# Reading the interface between a minibinder and RecX

The starting design is a 65-residue minibinder with three helices, modelled against the regulatory protein RecX from Cardiobacteriaceae. All structures and binding outcomes here come from computation, not from measurement.

Target sequence: MKNDELARDFERRCLALLAQREYSRAELAAKAADIAPEIVSAVLDKLAADGWQSDQRFCAVWVRSKAERGDGAQKIRQALKQRGIADALIAEQCAQFDWFALAERLYRKKYTKPAHDLKEQAKRQRFLAQRGFSFAEIRHAQSVFESEHHDAHAEHR

Starting binder: MDIELVIEVFEEMSEEELERIIRRQRRRAREIERHGDDEELYYEVLLSLILAQIVLYRKRRRRAQ

Co-folded model of the target and the binder:
Amino acid sequence: MKNDELARDFERRCLALLAQREYSRAELAAKAADIAPEIVSAVLDKLAADGWQSDQRFCAVWVRSKAERGDGAQKIRQALKQRGIADALIAEQCAQFDWFALAERLYRKKYTKPAHDLKEQAKRQRFLAQRGFSFAEIRHAQSVFESEHHDAHAEHR
Amino acid sequence: MDIELVIEVFEEMSEEELERIIRRQRRRAREIERHGDDEELYYEVLLSLILAQIVLYRKRRRRAQ
Repeated sequence: MKNDELARDFERRCLALLAQREYSRAELAAKAADIAPEIVSAVLDKLAADGWQSDQRFCAVWVRSKAERGDGAQKIRQALKQRGIADALIAEQCAQFDWFALAERLYRKKYTKPAHDLKEQAKRQRFLAQRGFSFAEIRHAQSVFESEHHDAHAEHR
Repeated sequence: MDIELVIEVFEEMSEEELERIIRRQRRRAREIERHGDDEELYYEVLLSLILAQIVLYRKRRRRAQ
């Protein structure tokens, strides 16, 4: 039947995608243009039951990868919500990381000298905010960095 | 699991892609085993691993002939 052919073709395409990387259920569903929702749901349920697809694995891999690359929790949360991941799962996975320490790491990676004026300080805050860090995390990273570099200013004396 | 479909998909893959799938499915199987309680999922993941290994073996034999 045409519905059986549509289901099998969709499953084949999803398997090929999942063999390359993790996908969220919503990401795969979005690739099902012109397929009945009950067929899409049945195929995705089967792929999850077979161990191919997991929103939990997708979320864990996403958070780790993006945190490693210097994204803050706010940006990661927004991207995961857009991909259909439940808020509870996002919170659980993000709680595994020390976002204050990650903000410190990005700050040290990006900057080597203290900010010389308030304009530069504000520019740095905007950069880290655009990466998705909270103001508390940004203020922490700046405070730690300035503390680490205060002796450089004293050495000019 | 639709065994015939999975084999068809794997046959279209390169040996390199299958090697990556095998490593990934081993990792997934270890993670499921460590958490302990999902025996059915574990065996589905092991089955996918075995199928990838079979297809990879067959591809290597054809290349060597």

The binder's first helix lies along target Arg8, Glu11, Arg12 and Leu15. From its second helix, Arg24 hydrogen-bonds to the target backbone at Leu18, Ala19 and Gln20, while Arg28 forms a salt bridge with target Glu22 and rests against target Arg57. Its third helix meets target Asp50 and Trp52. All mutations below are in the binder.

## Design 1

Do p.Ile21Val and p.Ser48Ile make the binder stick better? No, predicted binding is far worse, and the starting design stays.

Binder Ile21 originally touches target Ala19, and binder Ser48 touches target Trp52. The variant cannot be placed reliably. A bulky isoleucine may crowd the tryptophan, though the two mutations are not separated here.

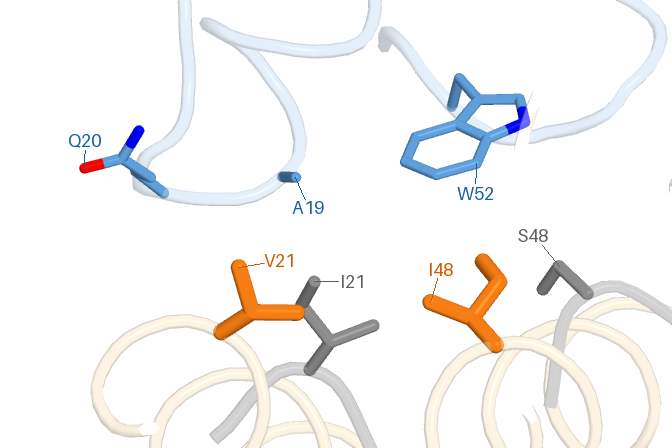
Mutations p.Ile21Val and p.Ser48Ile with target Ala19, Gln20 and Trp52, showing old side chains in gray, new ones in orange and target residues in blue. Each close-up shows one of several predicted models, with close polar atoms joined by dashes; a bond that most other predictions lack is treated as absent in the text.

## Design 2

Does the variant with p.Asp2Tyr and p.Leu41Ile hold the target more tightly? Seemingly not; its predicted grip loosens greatly, and both mutations are dropped.

Binder Asp2 pairs with target Arg8, a salt bridge tyrosine cannot make. Binder Leu41 only grazes the target from Ala48 to Gly51. With no trustworthy pose for the variant, the lost charge is just one possible cause.

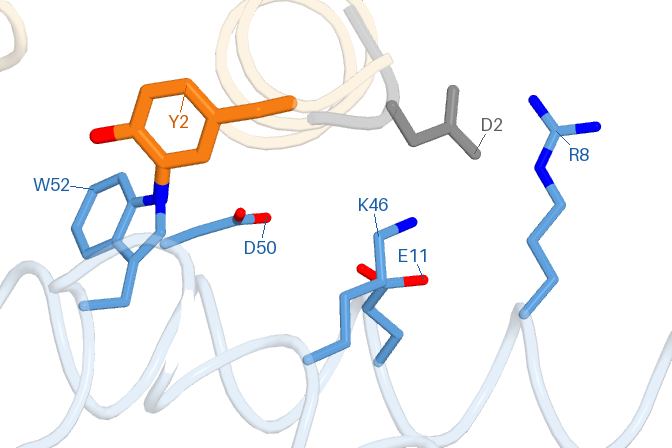
Mutation p.Asp2Tyr with target Arg8, Glu11, Lys46, Asp50 and Trp52.

## Design 3

Do p.Arg28Tyr and p.Leu41Trp bring stronger binding than the best design so far? No, modelled binding weakens, so neither is kept.

Binder Tyr28 merely brushes target Glu22, giving up arginine's salt bridge and its contact with target Arg57. Binder Trp41 reaches that arginine instead, apparently without making up the difference.

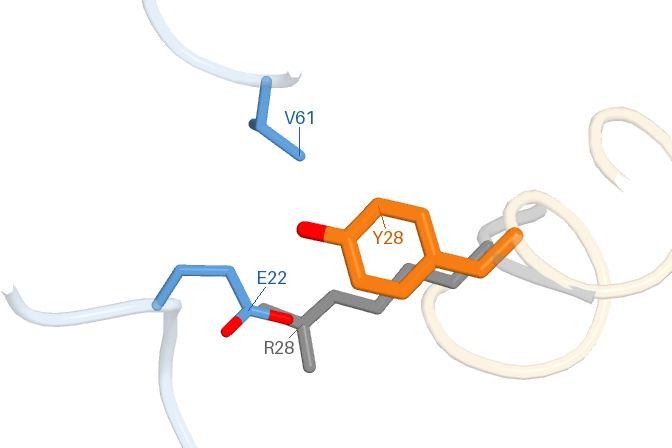
Mutation p.Arg28Tyr with target Glu22 and Val61, the old binder laid onto the new pose.

## Design 4

Is the p.Val6Ile variant likely to gain or lose affinity? It is predicted to lose a great deal, and valine stays.

Val6, in the binder's first helix, lies at the edge of contact with target Leu15 and Trp52. One extra methylene group leaves the complex without a dependable pose. Space may be tight here, but such light contacts do not explain so large an effect.

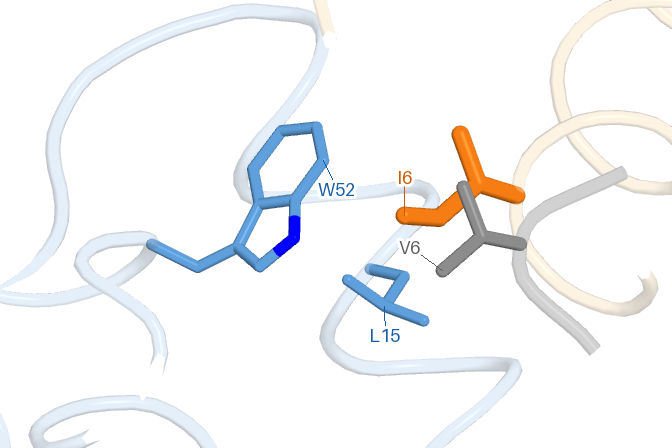
Mutation p.Val6Ile with target Leu15 and Trp52.

## Design 5

Would p.Leu5Ile with p.Arg28Phe improve attachment to the target? No, computed binding is worse, and the pair is discarded.

Binder Leu5 touches target Arg8, Glu11, Arg12 and Leu15, whereas isoleucine, which branches nearer the backbone, keeps only Arg8 and Glu11. Binder Phe28 lies against target Gly51 and Arg57 but cannot form the salt bridge to Glu22. Either loss could matter.

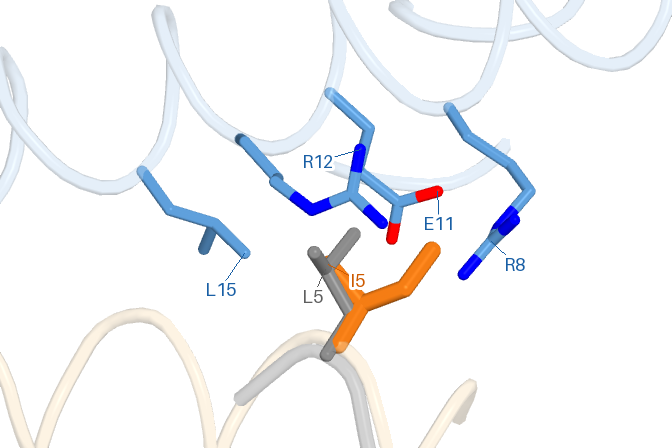
Mutation p.Leu5Ile with target Arg8, Glu11, Arg12 and Leu15.

## Design 6

Does the variant with p.Ile21Val and p.Arg24Lys grip more firmly? Seemingly not; its modelled hold loosens, and the starting design remains.

Binder Val21 preserves the contact with target Ala19. Binder Lys24 gains a salt bridge to target Glu22 and keeps the backbone hydrogen bond to Leu18, but loses those to Ala19 and Gln20. Its single amino group probably cannot span the backbone as arginine's broad tip does.

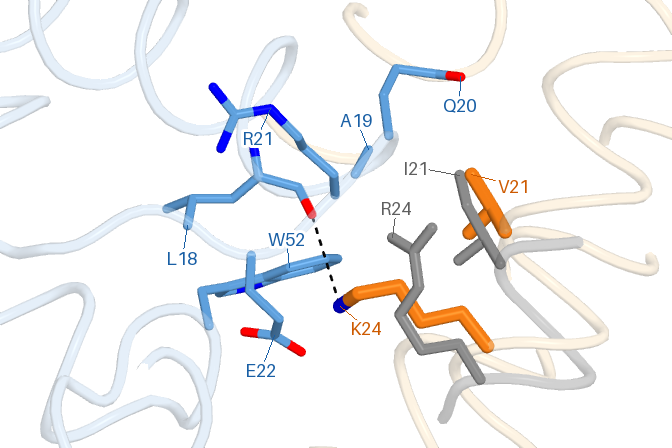
Mutations p.Arg24Lys and p.Ile21Val with the target stretch from Leu18 to Glu22, and Trp52.

## Design 7

Does p.Arg28Lys strengthen binding relative to the best design so far? Yes, far stronger binding is predicted, and the mutation is carried forward.

Binder Lys28 still lies against the like-charged target Arg57, but now hydrogen-bonds to the backbone of target Gly51. The salt bridge with target Glu22 passes to binder Arg24. The slimmer lysine seems to suit the Gly51 loop, leaving each basic side chain its own partner.

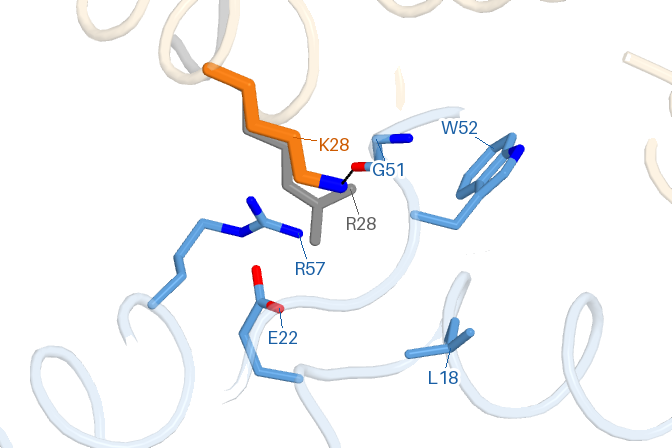
Mutation p.Arg28Lys with target Leu18, Glu22, Gly51, Trp52 and Arg57.

## Design 8

Should p.Glu4Lys raise or lower affinity? Likely neither; predicted affinity holds, and the mutation is not adopted.

Binder residue 4 only skims target Arg8, whether it is glutamate or lysine. It is probably too peripheral for a charge reversal to matter.

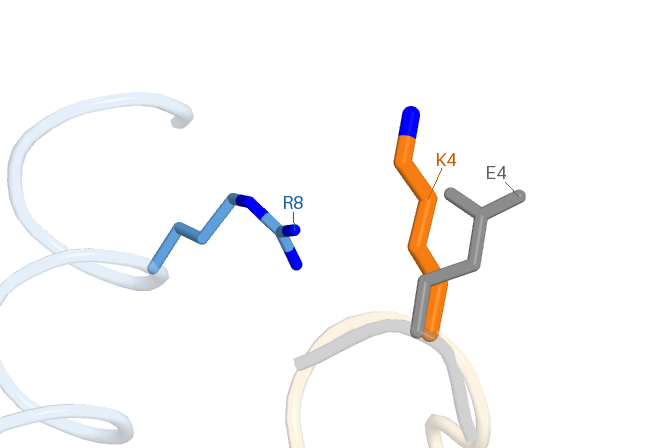
Mutation p.Glu4Lys with target Arg8.

## Design 9

Do p.Arg24Lys and p.Lys28Ile help the binder stick? No, they make predicted binding worse, and both are set aside.

Binder Lys24 keeps target Leu18 and Glu22 as partners, but loses Ala19 and Arg21 and approaches the positive Arg57. Binder Ile28 still touches target Arg57, yet its hydrocarbon side chain cannot hydrogen-bond to Gly51. Both changes plausibly contribute.

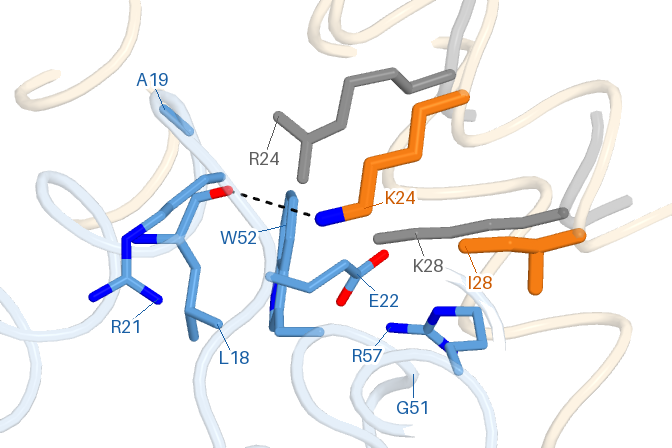
Mutations p.Arg24Lys and p.Lys28Ile with target Leu18, Ala19, Arg21, Glu22, Gly51, Trp52 and Arg57.

## Design 10

Does the variant with p.Asp2Tyr and p.Arg24Asn hold on more tightly? Seemingly not; its computed grip is far looser, and it is discarded.

The binder shifts to another pose, where neither new residue makes lasting contact. Gone are binder Asp2's salt bridge to target Arg8 and binder Arg24's contacts with target Leu18, Ala19, Arg21 and Glu22. Asparagine may be too short, although Tyr2 also features in the large loss of design 2.

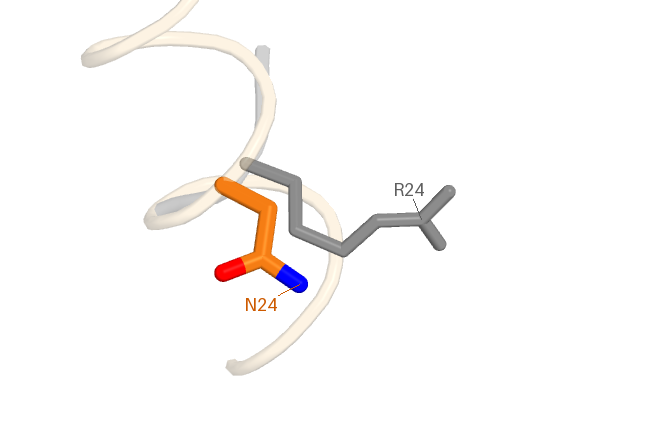
Mutation p.Arg24Asn, the old binder laid onto the new pose, with no target residue near enough to draw.

## Design 11

Does stronger binding result from p.Val6Thr with p.Glu44Leu? No, predicted binding weakens sharply, and neither is retained.

Threonine puts a hydroxyl where binder Val6 grazes the nonpolar target Leu15. Removing binder Glu44 might be expected to ease repulsion from its neighbour, target Asp50, yet no reliable pose emerges. Design 4 makes position 6 a suspect, without settling the cause.

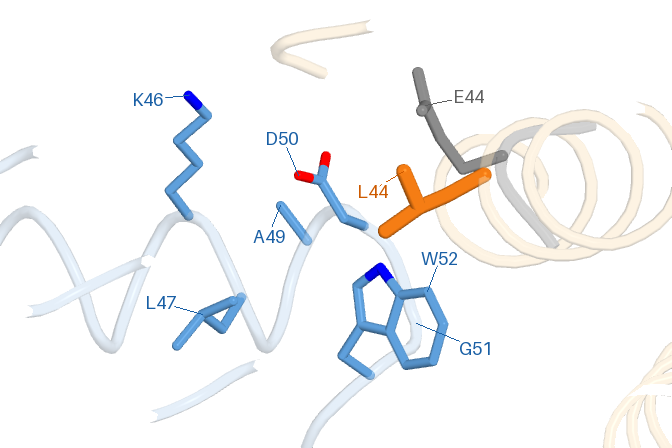
Mutation p.Glu44Leu with target Lys46, Asp50, Gly51 and Trp52, the variant laid onto the earlier pose.

## Design 12

Is affinity likely to rise or fall with p.Met1Asn and p.Lys28Leu? It is predicted to fall steeply, so both are dropped.

Binder Met1 rests against target Asp50, and asparagine is shorter and more polar. Leucine cannot reproduce binder Lys28's hydrogen bond to target Gly51. The variant's placement is too uncertain to show which change matters more.

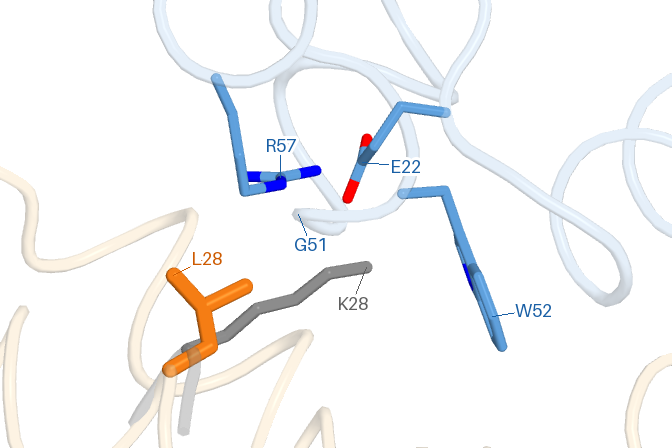
Mutation p.Lys28Leu with target Glu22, Gly51, Trp52 and Arg57, the variant laid onto the earlier pose.

## Design 13

Would p.Lys28Gln and p.Glu44Leu make the binder adhere better? No, modelled binding is worse, and design 7 remains the best design so far.

Binder Gln28 can donate hydrogen bonds, but it misses target Gly51 and only brushes Glu22 and Arg57. Binder Leu44 trades target Asp50 for Gly51 and Trp52, while binder Phe10 loses touch with that tryptophan. Polarity alone appears insufficient at position 28, where lysine's reach and charge may both count.

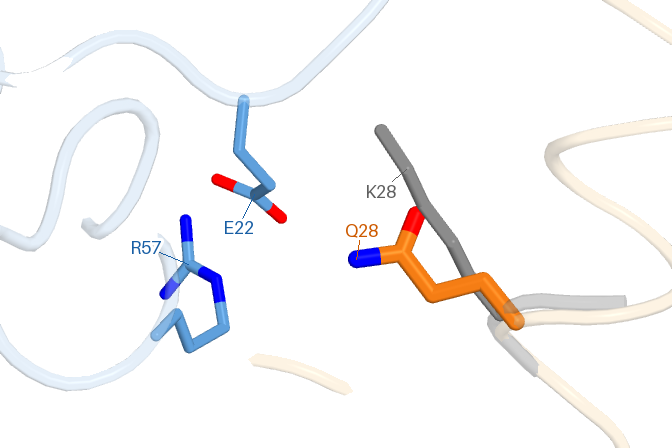
Mutation p.Lys28Gln with target Glu22 and Arg57, the old binder laid onto the new pose.

## Design 14

Does the variant with p.Arg24Phe and p.Glu40Ala take a firmer hold? Seemingly yes; predicted binding improves, and both mutations are carried forward.

Binder Phe24 gives up arginine's hydrogen bonds and salt bridge, and lies across target Ala19, Gln20, Arg21 and Glu22. A broad ring may cover this helix end and loop well enough to replace polar bonds. Binder residue 40 has no lasting target contact before or after, so Phe24 is the likelier cause, though it is not tested alone.

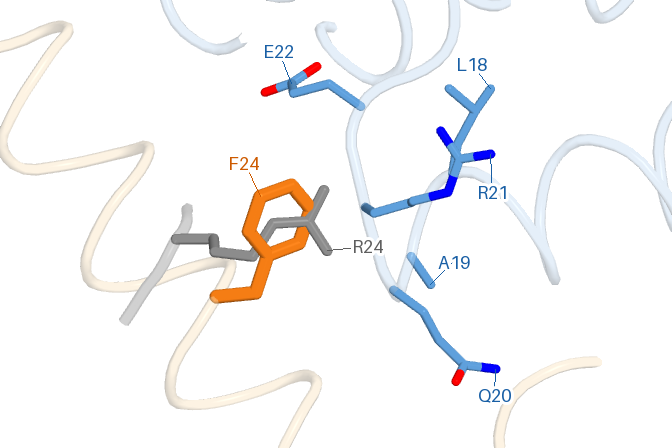
Mutation p.Arg24Phe with target Leu18, Ala19, Gln20, Arg21 and Glu22.

## Design 15

Do p.Ile21Val and p.Ser48Ala bring stronger binding than the best design so far? Yes, stronger binding is predicted, and both are kept.

Binder Val21 stays on target Ala19 but releases Gln20, which now hydrogen-bonds to binder Arg20. Binder Ala48 touches target Trp52 as serine does, without a hydroxyl. Elsewhere, binder Glu12 gains a salt bridge with target Arg12, and binder Asp2 loses its bridge to target Arg8.

Design 1 also has Val21, but with Ile48. The contrast suggests that Trp52 suits a small neighbour, although the two designs differ at other positions too.

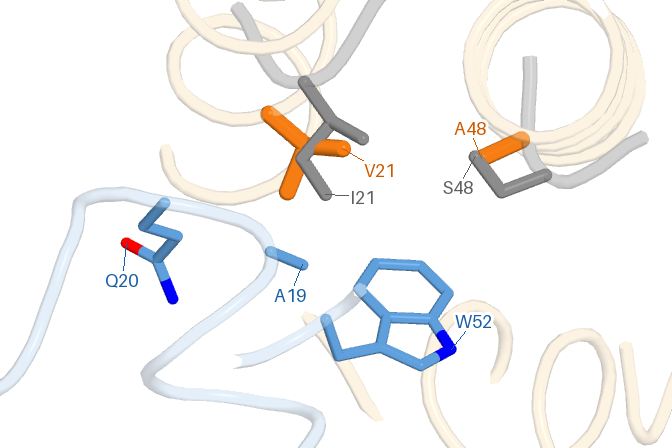
Mutations p.Ile21Val and p.Ser48Ala with target Ala19, Gln20 and Trp52.

## Design 16

Is the variant with p.Glu12Asp and p.Glu16Arg likely to gain or lose affinity? Likely neither; computed affinity is about the same, and neither mutation is adopted.

The shorter binder Asp12 loses the salt bridge to target Arg12, and binder residue 16 stays clear of the target. The bridge may be dispensable because binder Glu8 also pairs with that arginine.

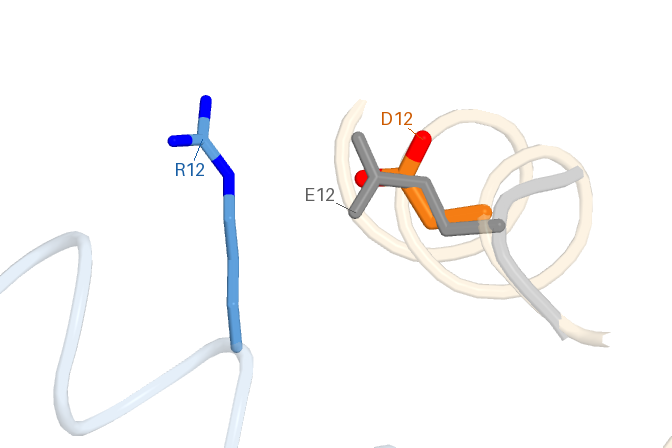
Mutation p.Glu12Asp with target Arg12.

## Design 17

Do p.Glu33Ala and p.Leu46His make the binder stick better? No, predicted binding stays roughly where it is, and they are not kept.

Neither position, in the binder's second and third helices respectively, makes sustained target contact before or after mutation. That probably explains the indifference.

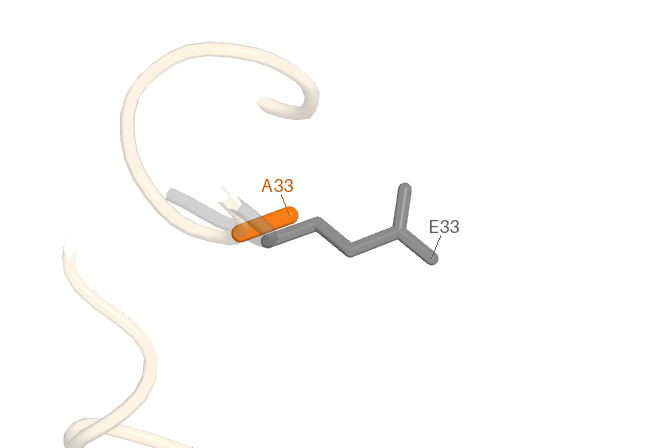
Mutation p.Glu33Ala, with no target residue near enough to draw.

## The resulting binder and what the target prefers

Design 15 is the best overall, combining p.Ile21Val, p.Arg24Phe, p.Lys28 in place of Arg28, p.Glu40Ala and p.Ser48Ala. Its interface is modelled with confidence, and its predicted binding is far better than the starting design's.

Final binder: MDIELVIEVFEEMSEEELERVIRFQRRKAREIERHGDDEALYYEVLLALILAQIVLYRKRRRRAQ

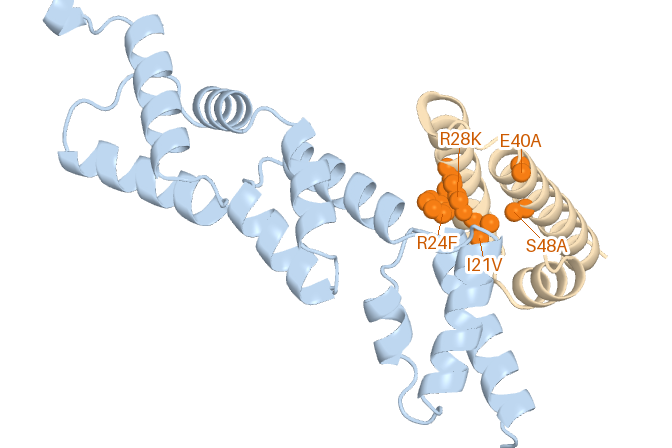
The whole final complex, with the target pale blue, the binder pale orange and side chains that differ from the start as orange spheres.

The predictions most clearly favor lysine at binder position 28, reaching the backbone of target Gly51. Arginine does much less well, and designs with aromatic, aliphatic or amide replacements all lose ground, though each has another mutation. At binder position 24 they favor phenylalanine across target Ala19 to Glu22, with arginine ahead of the designs carrying lysine or asparagine.

Nonpolar contacts fill out the modelled interface: binder Leu5 and Val9 on target Leu15, binder Phe10 and Val21 on target Ala19, and binder Val6 and Ala48 on target Trp52. Acidic binder residues add salt bridges, Asp2 with target Lys46, Glu8 with target Arg12 and Glu31 with target Arg64, while binder positions 4, 12, 16, 33 and 46 tolerate the changes tried. The predictions favor leaving Val6 unchanged and, less certainly, avoiding tyrosine at position 2 and bulk at position 48.